# Reading an Interface on an NlpC/P60 Domain-Containing Protein

The target is an NlpC/P60 domain-containing protein from Mortierellaceae; the binder is a 70-residue minibinder.

Target sequence: MQFSLTTAALVLSAISTVLAYSPGAAIAAARHEIGTPYVWGGGHGAAPGKSGGGYDCSGLVRYAVSRGGGPDLNGSTRTQVNDRRLFAINEADRRPGDLQFFSPGNIHHVVLYAGNSGGRETMIEAQQTGVPVHEVTLRRGGVWRRVR

Starting binder sequence: VPDLDPPDEVREEFPGFVGEIIERRPNSFVVRLSRRLPDGSTEYVDLELYYDERGNERWRVLERRRERRQ

In silico complex, binder last:
């Protein structure tokens, strides 16, 4: 029957909202990539996912957010930080799955905030040539964004 | 010069390429871009990336070539 449109549409709308972004799925996807090589330009193919055998910083974040059901953040860190499908948050309001861009005034790098486990806060990143994707203690002081 | 992710303009000009840094210089670095083409050949572009005096990201093509599949 066409309608339950009001009930089915409202349920589908609520279900669509629930399917928008899962920080846990994004973090799990990024963790699965630990050990993957850093590749300059990696992850910037037609679809999210490693390319040339790996990721650069913005390519990893693009992949993780997409795997979490968020938008395809196709672009460099300078484009990602200004993507309107993200919104600014204060660092103190950070939550797992949020993005941190370094450095204020000169954006060159992006990481995925993985939350607090056992009193240690971590982030996952593709940091630089020669350093595989890894999870390390959270560095602070960047520009924070959350997926809408 | 720190390793930067590709500027958007580089990605737009060279869609589908991935890079390998082949040389680091005091004020720039050279990246070799490559992509596999449908016919099995590989296209290469060597770029130099640098900051101009105003701090803007810049780049220039040093070489471009195509190699048959081995």
């Amino acid at each position: 029957m066409q309608f339950s449109l009001t009930t089915a549409a409202l349920v589908l709308s609520a279900i669509s909202t629930v399917l928008a972004y899962s920080p846990g799925a994004a973090i799990a996807a990024a963790r699965h990539e630990i050990g993957t090589p850093y590749v300059w330009g990696g992850g910037h193919g037609a679809a999210p996912g490693k390319s040339g055998g790996g990721y650069d910083c913005s390519g990893l974040v693009r992949y993780a957010v997409s795997r979490g059901g968020g938008p395809d953040l196709n672009g460099s860190t300078r484009t990602q930080v200004n993507d309107r499908r993200l919104f600014a948050i204060n660092e103190a309001d950070r939550r797992p799955g949020d993005l941190q861009f370094f450095s204020p005034g000169n954006i060159h790098h992006v990481v995925l905030y993985a939350g607090n486990s056992g009193g240690r806060e971590t982030m996952i990143e593709a940091q630089q040539t020669g350093v595989p994707v890894h999870e390390v203690t959270l560095r602070r002081g960047g520009v924070w964004r959350r997926v809408r | 010069v720190p390793d930067l992710d590709p500027p958007d303009e580089v990605r737009e000009e060279f869609p589908g390429f991935v890079g390998e840094i082949i040389e680091r210089r005091p004020n720039s670095f050279v990246v070799r871009l490559s992509r596999r083409l449908p016919d099995g050949s590989t296209e290469y572009v060597d770029l130099e990336l640098y900051y101009d005096e105003r701090g803007n990201e810049r780049w220039r093509v040093l070489e471009r070539r195509r190699e048959r599949r081995q």

All structures and outcomes here are computed, not measured: each effect comes from comparing how favorable the modelled interfaces look before and after a change.

## The first strand, the helix face and the Arg78 corner

The starting design is the first running best. Binder Val18, on the first strand, packs against target Val39 and Gly52, while binder Glu57, on the last strand, forms a salt bridge with target Arg78. What happens when p.Val18Leu and p.Glu57Leu are made together?

The pair is computed to be favorable, by a plain margin, and becomes the running best. Leu18 now packs on target Val39, Gly41 and Ser51, but Leu57 has no lasting contact with the target. The larger greasy side chain at 18 probably fills its surroundings better, though the two swaps are not separated.

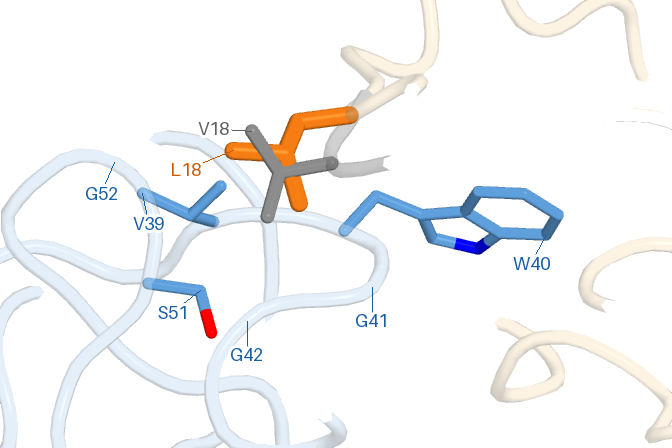
Close-up of p.Val18Leu with the old side chain in gray, the new one in orange and target residues, including Val39, Gly41 and Ser51, in blue. Dashes in these pictures mark polar contacts in a single prediction; the text goes by what most predictions agree on, which may be fewer bonds.

Binder Asp5, in the N-terminal loop, packs on target Cys57 and Thr77 and hydrogen-bonds to Thr77, including its backbone. Glu20 only grazes target Trp40 and Thr129, and Val31, on the second strand, packs on Trp40. Does the running best gain from p.Asp5Glu, p.Glu20Arg and p.Val31Ile?

It comes out behind in the prediction, so the running best stays. Glu5 hydrogen-bonds to target Ser58 and Thr77 and packs on Ser76 and Thr77, but no longer on Cys57. Arg20 makes no steady contact, Ile31 still packs on Trp40, and binder Val10 and Ile21 lose their packing there. Glutamate keeps the negative charge but is longer, so it may fit this spot less well; the other swaps could share the blame.

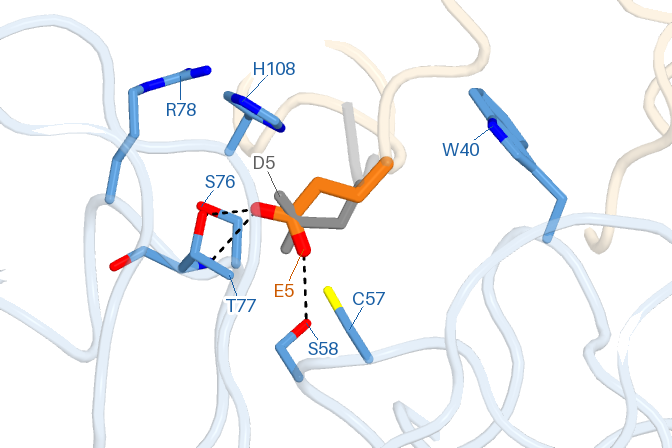
Close-up of p.Asp5Glu with target residues including Cys57, Ser58, Ser76 and Thr77.

Binder Arg11, on the first helix, packs on target His44, and Leu57 touches nothing steadily. The next variant combines p.Arg11Leu with p.Leu57Glu, which puts the original glutamate back. Better or worse?

This variant is predicted to bind more tightly, again by a plain margin, and is carried forward. Leu11 packs on target His44 and Gly75, and Glu57 regains its salt bridge with Arg78. Binder Tyr51 also gains a hydrogen bond to target Asn106, while Leu18 lets go of Gly41. The attraction between opposite charges at Glu57 and Arg78 likely helps, but the swap at 11 arrives with it.

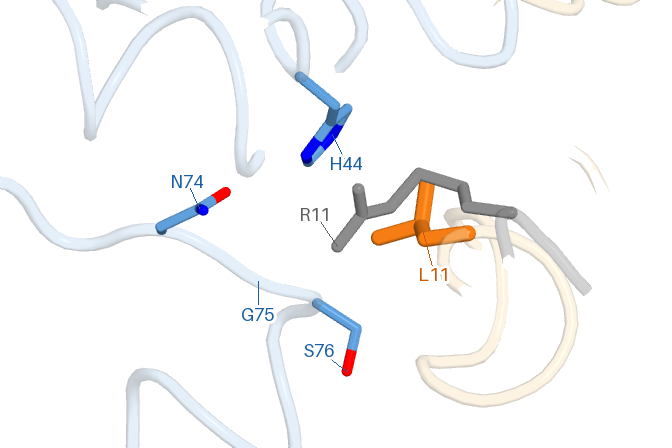
Close-up of p.Arg11Leu with target residues His44, Asn74, Gly75 and Ser76.

Binder Leu49, on the third strand, packs on target Trp40, and Glu57 holds its salt bridge with Arg78. Can the running best accept p.Leu49Phe together with p.Glu57Leu?

The pair is predicted to be severely damaging and is dropped. Phe49 still packs on Trp40, but Leu57 leaves Arg78 without a partner, binder Pro7 loses its packing on Trp40, and Tyr51 loses its bond to Asn106. Since p.Glu57Leu was also part of the favorable first variant, it is not an obvious sole culprit; the bulkier ring at 49 may crowd its neighbors.

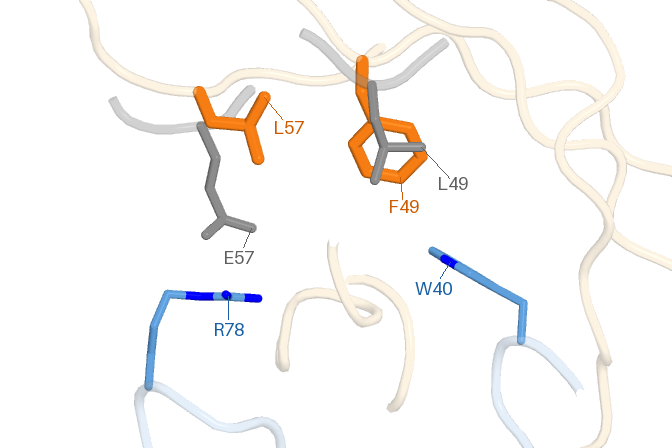
Close-up of p.Leu49Phe and p.Glu57Leu with target residues Trp40 and Arg78.

## The N-terminal loop and the start of the helix

Binder Asp8, at the start of the first helix, hydrogen-bonds to target Ser76, including its backbone, and to Thr79. Arg24, on the first strand, makes only slight contact with target Thr129. What do p.Asp8Glu and p.Arg24Gln do to the running best?

Together they land far behind in the prediction, and the running best is unchanged. Yet Glu8 keeps all of those hydrogen bonds and even packs on Ser76. Gln24 loses its slight contact, and binder Leu4 stops packing on target His108. These small losses do not explain so large a drop.

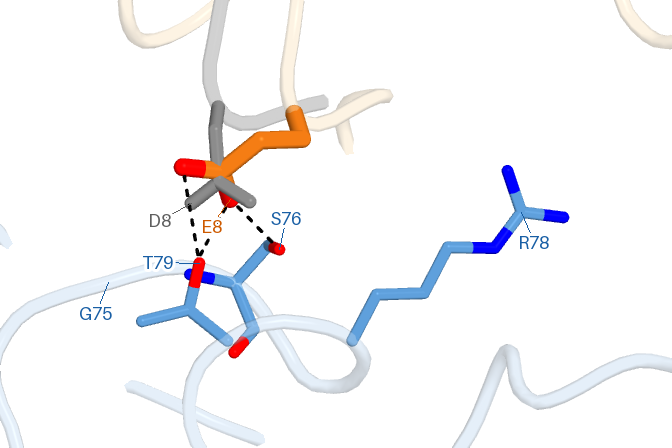
Close-up of p.Asp8Glu with target residues Gly75, Ser76, Arg78 and Thr79.

In the running best, binder Asp5 packs on target Cys57, Ser76 and Thr77, hydrogen-bonds to Ser58 and Thr77, and forms a salt bridge with Arg78. Nearby, Asp3 packs on target Gln128, and Phe29, on the second strand, packs on Trp40. How does the design fare with p.Asp3Ser, p.Asp5Ala and p.Phe29Asn?

The triple variant is computed to be strongly unfavorable and is set aside. Ser3 and Asn29 make no steady contact, and Ala5 merely brushes target Tyr38 and Trp40. Leu4 trades His108 for Gln128, Leu11 picks up Ser76, and Tyr51 loses Asn106. Alanine has neither the charge nor the polar atoms to replace what Asp5's side chain does, which probably accounts for part of the loss.

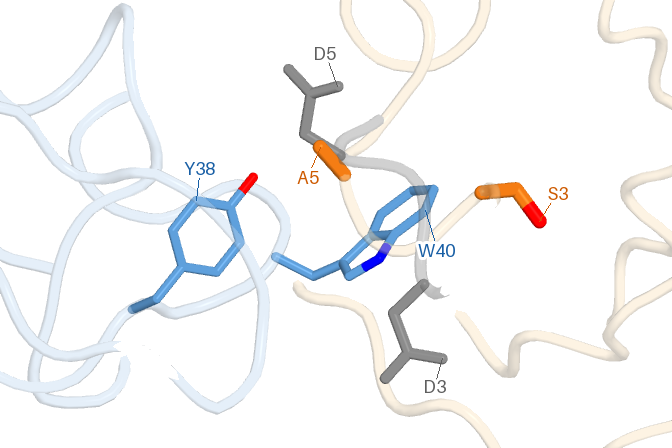
Close-up of p.Asp5Ala and p.Asp3Ser, with the old binder laid onto the new pose and target residues Tyr38 and Trp40 drawn.

Binder Tyr51, on the third strand, hydrogen-bonds to target Asn106, and Glu57 pairs with Arg78. Can p.Tyr51Phe and p.Glu57His stand in for them in the running best?

The prediction has this variant binding more weakly, by a plain rather than a large margin, so it is not kept. Phe51 and His57 still pack on Asn106 and Arg78, but the hydrogen bond and the salt bridge are gone. Leu11 gains packing on Ser76, while Asp5 loses contacts with Ser58 and Ser76. The likely reason is lost polarity and charge: phenylalanine lacks tyrosine's hydroxyl, and histidine lacks glutamate's negative charge.

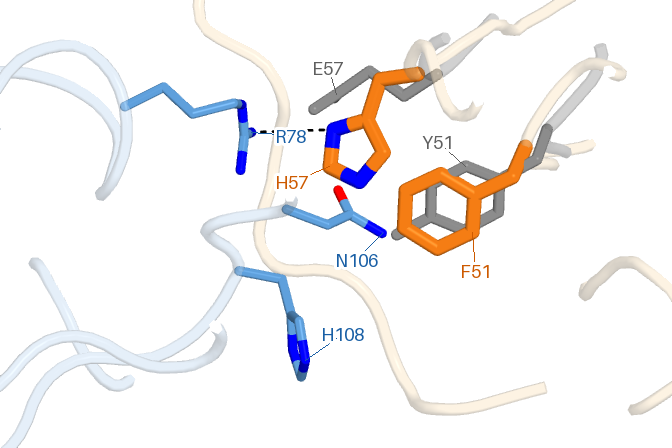
Close-up of p.Glu57His and p.Tyr51Phe with target residues Arg78, Asn106 and His108.

Still on the running best, Asp5 keeps its dense set of contacts around target Thr77 and Arg78, Val31 packs on Trp40, and Glu57 pairs with Arg78. What follows from p.Asp5Tyr, p.Val31Phe and p.Glu57Asp?

The outcome is far behind the running best, which stands. The model does not settle on a trustworthy placement for this variant, so its new contacts cannot be read. A large, uncharged tyrosine seems a poor stand-in for a small, negatively charged aspartate, but three swaps are in play.

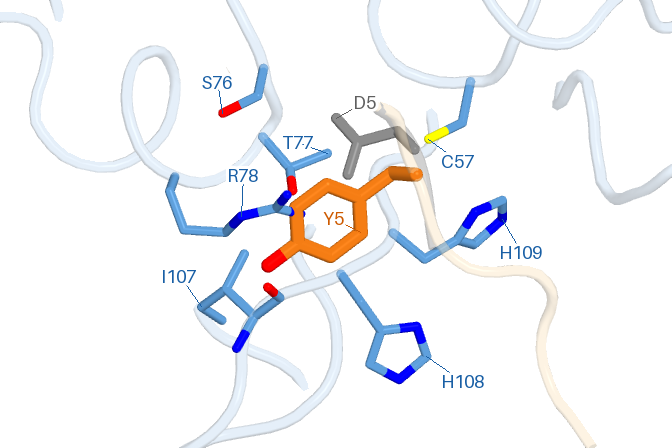
Close-up of p.Asp5Tyr, with the variant laid onto the earlier design's pose and target residues including Cys57, Thr77, Arg78 and His108 drawn.

## The loop beside His108 and the Val39 edge

Binder Leu4 packs on target His108, and its backbone hydrogen-bonds to Trp40. Asp8 bonds to Ser76 and Thr79, and Leu18 packs on Val39 and Ser51. Does the running best improve with p.Leu4Asp, p.Asp8Glu and p.Leu18Lys?

It is predicted to bind much more weakly, and nothing is carried forward. Several contacts survive or appear: Asp4 hydrogen-bonds to His108 and packs on it, its backbone now bonds to Tyr38, and Glu8 keeps its hydrogen bonds. Asp3, Asp5 and Leu11 each gain a contact too. Lys18, however, leaves Val39 and Ser51 for Gly52. Putting a charged side chain where a greasy one met Val39 is a plausible cost.

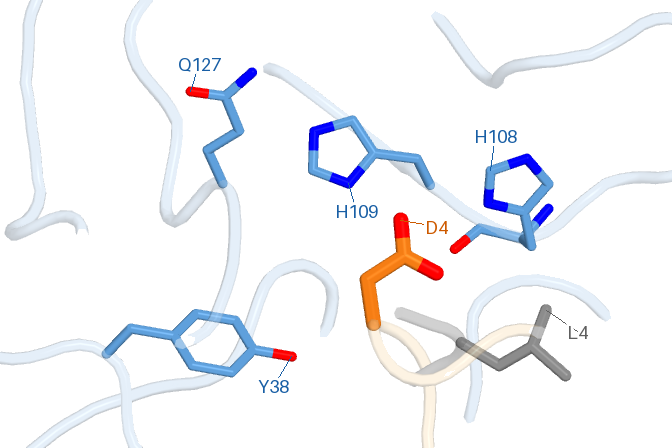
Close-up of p.Leu4Asp with target residues Tyr38, His108, His109 and Gln127.

Binder Pro7, in the loop just before the helix, packs on target Trp40. Leu11 packs on His44 and Gly75, and Leu18 on Val39 and Ser51. Can all three positions turn more polar, through p.Pro7Ser, p.Leu11His and p.Leu18Gln?

The combination is predicted to be highly damaging, and the running best remains in place. The modelled pose is too uncertain to say what the new side chains touch. Polar glutamine is probably a weaker match for Val39 than leucine, though the data cannot apportion the loss.

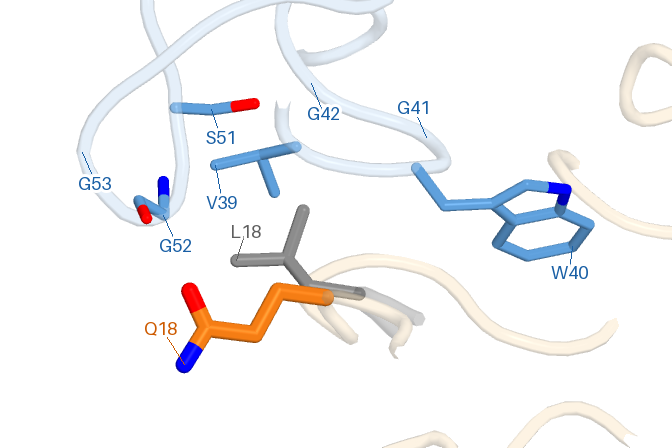
Close-up of p.Leu18Gln with target residues including Val39, Gly41, Ser51 and Gly52.

Pro7 packs on target Trp40, and Asp8 next to it bonds to Ser76 and Thr79. If the running best takes p.Pro7Leu and p.Asp8Glu, does the greasy leucine keep hold of Trp40?

It does not, and the variant falls far behind in the prediction, so it is discarded. Leu7 only skims target Arg78, and Glu8 keeps just its hydrogen bond to Thr79. Contacts from Leu4 to His108, Leu49 to Trp40 and Tyr51 to Asn106 also vanish. Proline's ring stiffens the chain and leucine does not, so the loop may lose its shape.

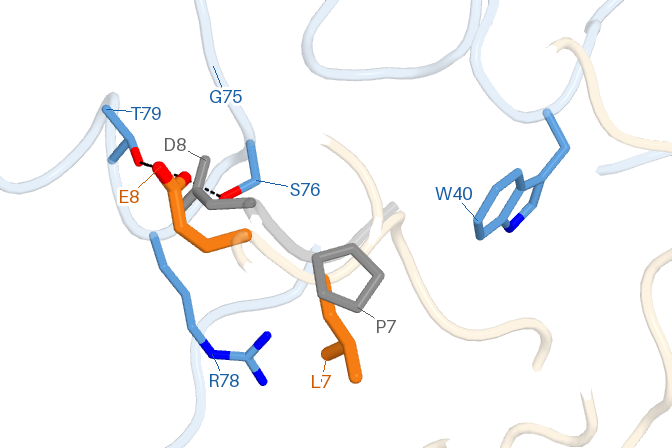
Close-up of p.Asp8Glu and p.Pro7Leu with target residues Trp40, Gly75, Ser76, Arg78 and Thr79.

Leu18 packs on target Val39 and Ser51, and Tyr51 hydrogen-bonds to Asn106. What becomes of the running best with p.Leu18Lys and p.Tyr51Gly?

This pair is computed to be very unfavorable, leaving the running best as it was. No reliable pose emerges, so the new contacts are unknown. Glycine has no side chain with which to replace tyrosine's hydrogen bond, and that is one likely part of the loss.

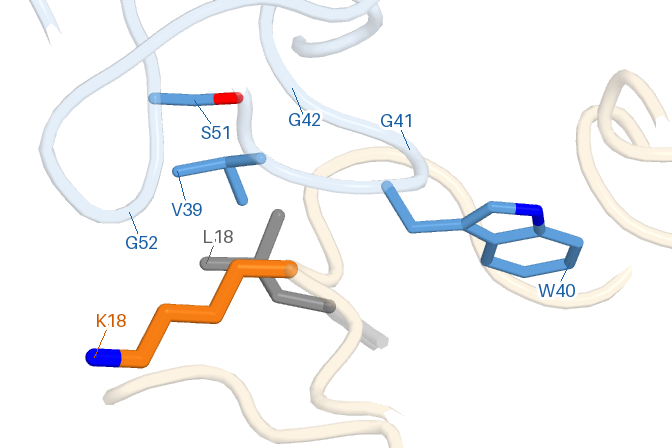
Close-up of p.Leu18Lys with target residues including Val39, Trp40, Ser51 and Gly52.

Next, two side chains shrink in the running best: p.Asp5Gly removes the one that meets target Ser58, Thr77 and Arg78, and p.Leu18Ala trims the one that packs on Val39 and Ser51. Is the smaller version tolerated?

It is not: the prediction puts it far behind, and the running best holds. Gly5 has only a faint contact with Trp40, and Ala18 has only faint ones with Val39, Trp40 and Gly52. Both swaps take away side-chain atoms that were in contact, which fits the result without showing which matters more.

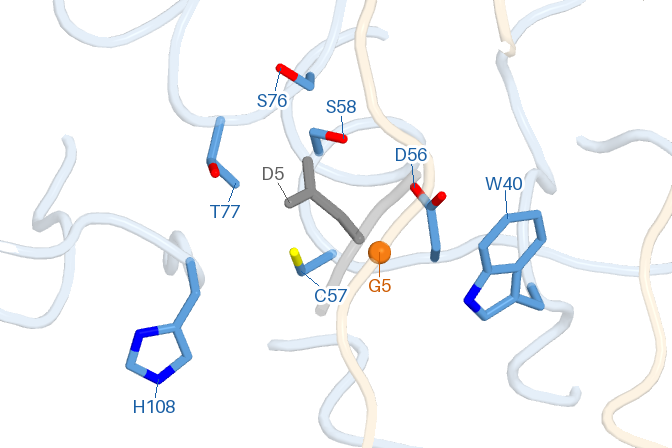
Close-up of p.Asp5Gly with target residues including Trp40, Cys57, Ser58, Thr77 and His108.

Leu4 packs on target His108 while its backbone bonds to Trp40, and Asp5 keeps its cluster around Thr77 and Arg78. How does the running best respond to the gentler-looking p.Leu4Met and p.Asp5Ser?

The variant comes out behind, plainly but not drastically, and is not adopted. Met4 keeps the backbone bond to Trp40 but loses His108. Ser5 hydrogen-bonds to the backbone of His108 instead of holding its former partners, and Tyr51 loses Asn106. Serine is polar but uncharged, so it cannot rebuild the salt bridge with Arg78, a probable contributor.

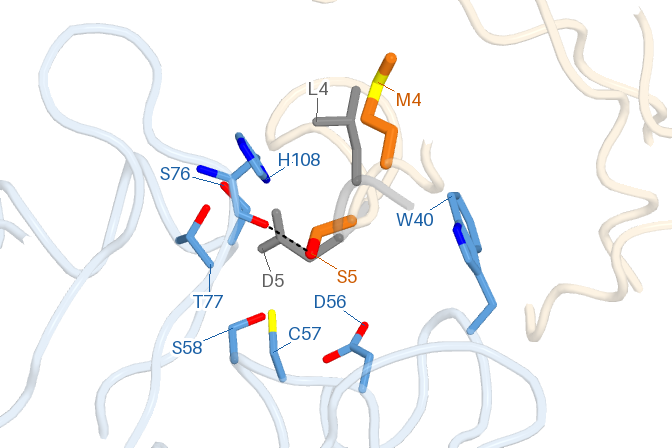
Close-up of p.Asp5Ser and p.Leu4Met with target residues including Trp40, Ser58, Thr77 and His108.

## Trp40, the loop and the His44 side

Leu18 packs on target Val39 and Ser51, and Leu33, on the second strand, packs on Trp40. Does a bigger side chain at one site offset a smaller one at the other, with p.Leu18Phe and p.Leu33Ser?

The running best keeps its place, because this variant is predicted to bind far more weakly. Phe18 actually touches more of the target: Val39, Gly41, Ser51 and Gly52. Ser33, though, barely reaches Trp40, and Pro7 and Val10 lose their packing on it, while Leu11 gains Ser76. A small polar serine is likely a poor partner for a broad aromatic ring.

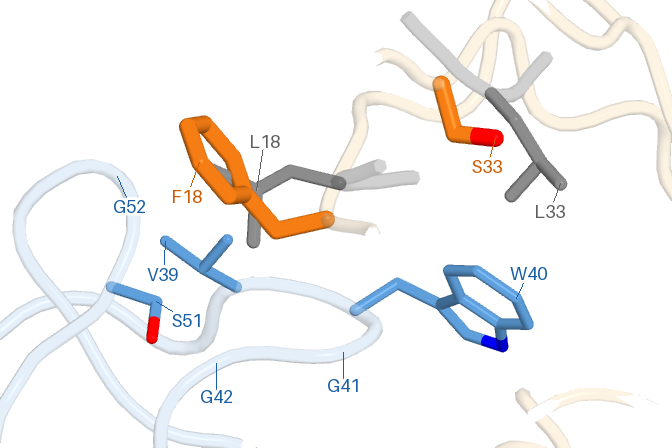
Close-up of p.Leu18Phe and p.Leu33Ser with target residues including Val39, Trp40, Gly41 and Ser51.

Pro7 packs on target Trp40, and Glu57 forms its salt bridge with Arg78. What if the running best takes p.Pro7Gly and p.Glu57Asp, the second of which preserves the charge?

The two swaps are predicted to be deeply damaging, and neither is kept. Asp57 still forms the salt bridge, whereas Gly7 has lost Trp40 and only grazes Ser76. Leu11 gains packing on Ser76 as Asp5 loses it. With the charge pair intact, the missing proline ring looks like the likelier problem, although this remains an inference.

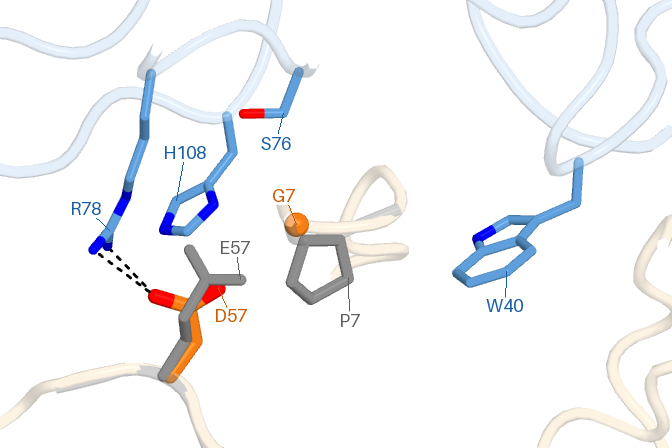
Close-up of p.Glu57Asp and p.Pro7Gly with target residues Trp40, Ser76, Arg78 and His108.

Leu4 packs on target His108 and bonds to Trp40 through its backbone, Leu11 packs on His44 and Gly75, and Phe29 packs on Trp40. The next variant carries p.Leu4Pro, p.Leu11Arg, which restores the starting residue, and p.Phe29Arg. Where does it land?

It comes out far ahead in the prediction and becomes the running best. Pro4 keeps both of the contacts Leu4 had, Arg11 packs on His44 alone, and Arg29 touches nothing steadily. Backbone-to-backbone hydrogen bonds appear from Asp3 to target Gln127 and from Asp5 to His108, even though Asp5 now lies near the like-charged Asp56. A stiffer proline may help hold the loop in a binding shape, but the credit belongs to the trio.

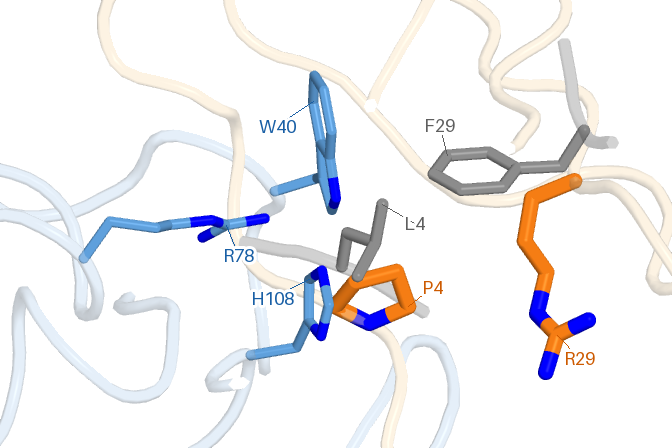
Close-up of p.Leu4Pro and p.Phe29Arg with target residues Trp40, Arg78 and His108.

In the new running best, Pro4 packs on target His108, Arg11 packs on His44, and Glu63, on the last strand, has no steady contact. What do p.Pro4Gln, p.Arg11Asp and p.Glu63Arg bring?

They are computed to be strongly unfavorable, so the running best is retained. The model gives no dependable pose from which to read contacts. Glutamine lacks the ring that restrains proline, so the loop may become looser, though any of the three swaps could be responsible.

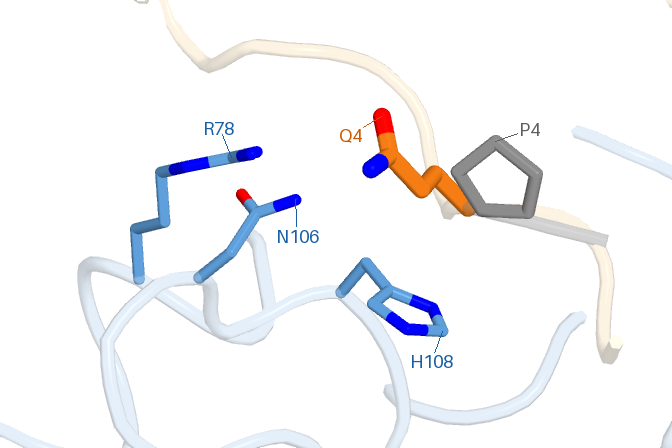
Close-up of p.Pro4Gln with target residues Arg78, Asn106 and His108.

Arg11 packs on target His44, and Val31 packs on Trp40. Would an aromatic side chain do more on the helix, with p.Arg11Tyr and p.Val31Ile?

The variant falls far behind in the prediction, and the running best stays. Tyr11 does gain contacts, with hydrogen bonds to His44 and Asp56 and packing on His44 and Ser76, and Ile31 still packs on Trp40. Asp3 and Pro6 each add a hydrogen bond, while Asp8 loses packing on Ser76 and Leu18 on Gly41. The contacts offer no clear explanation for the size of the drop.

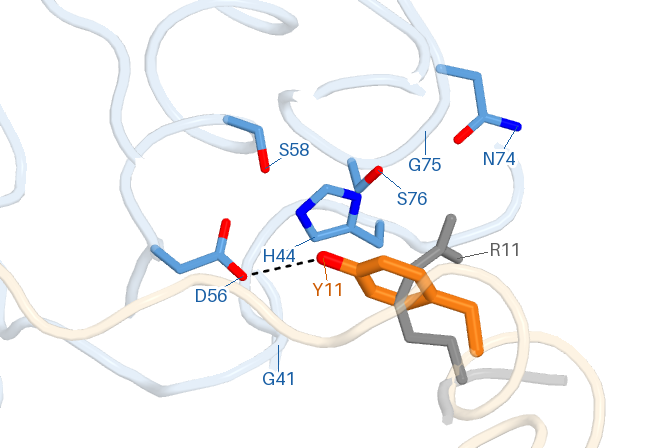
Close-up of p.Arg11Tyr with target residues including His44, Asp56, Gly75 and Ser76.

The overall best is therefore the variant with Pro4, Arg11 and Arg29. It differs from the starting design by p.Leu4Pro, p.Val18Leu and p.Phe29Arg, and is predicted to be far better than it.

Final binder sequence: VPDPDPPDEVREEFPGFLGEIIERRPNSRVVRLSRRLPDGSTEYVDLELYYDERGNERWRVLERRRERRQ

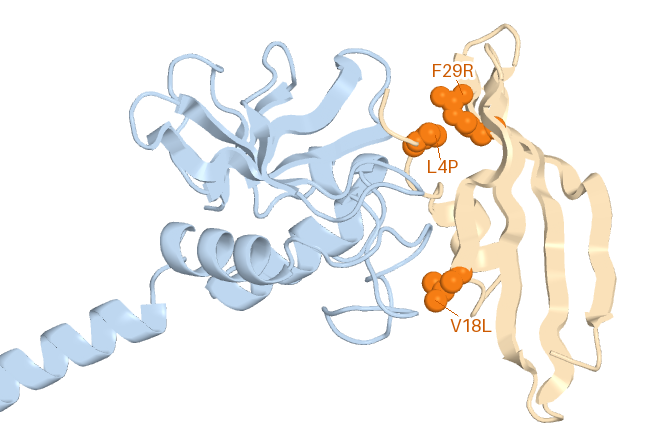
The whole final complex, with the target in pale blue, the binder in pale orange and the side chains that differ from the start as orange spheres.

## What this target wants from a binder

The predictions favor a short, acidic, proline-rich loop leading into the first helix. Asp5 is its busiest residue, meeting target Cys57, Ser58, Ser76, Thr77 and Arg78. Glutamate, alanine, tyrosine, glycine and serine all fall behind there, though always alongside other swaps. Asp8 serves Ser76 and Thr79, and every variant with glutamate there does much worse, for reasons the contacts leave open. Position 4 appears to suit proline, beside His108, and position 7 also favors proline, against Trp40.

Target Trp40 is the broad greasy center, covered in the final model by Pro6, Pro7, Val10, Ile21, Val31, Leu33 and Leu49. The predictions favor keeping compact, nonpolar side chains at 31, 33 and 49. Position 29 is different: arginine and asparagine both give up the Trp40 contact, yet they appear in variants with opposite fates, so that contact alone does not decide the outcome.

Leucine is the favored choice at 18, next to Val39, while lysine, glutamine, alanine and phenylalanine all appear in variants that fall far behind. At the other edge, Glu57 offers Arg78 an opposite charge and Tyr51 offers polar contact with Asn106 or His108. Both are worth keeping, though the first variant gained without Glu57. Position 11 is less settled: leucine and arginine each appear in a favorable variant, while histidine, aspartate and tyrosine do not.

What to avoid, then, is losing the acid at 5, loosening the prolines, or placing polar or charged groups against Val39 and Trp40. Extra contacts are no guarantee either, as Phe18 and Tyr11 show. Since nearly every lesson comes from swaps made together, single changes would be the natural next test.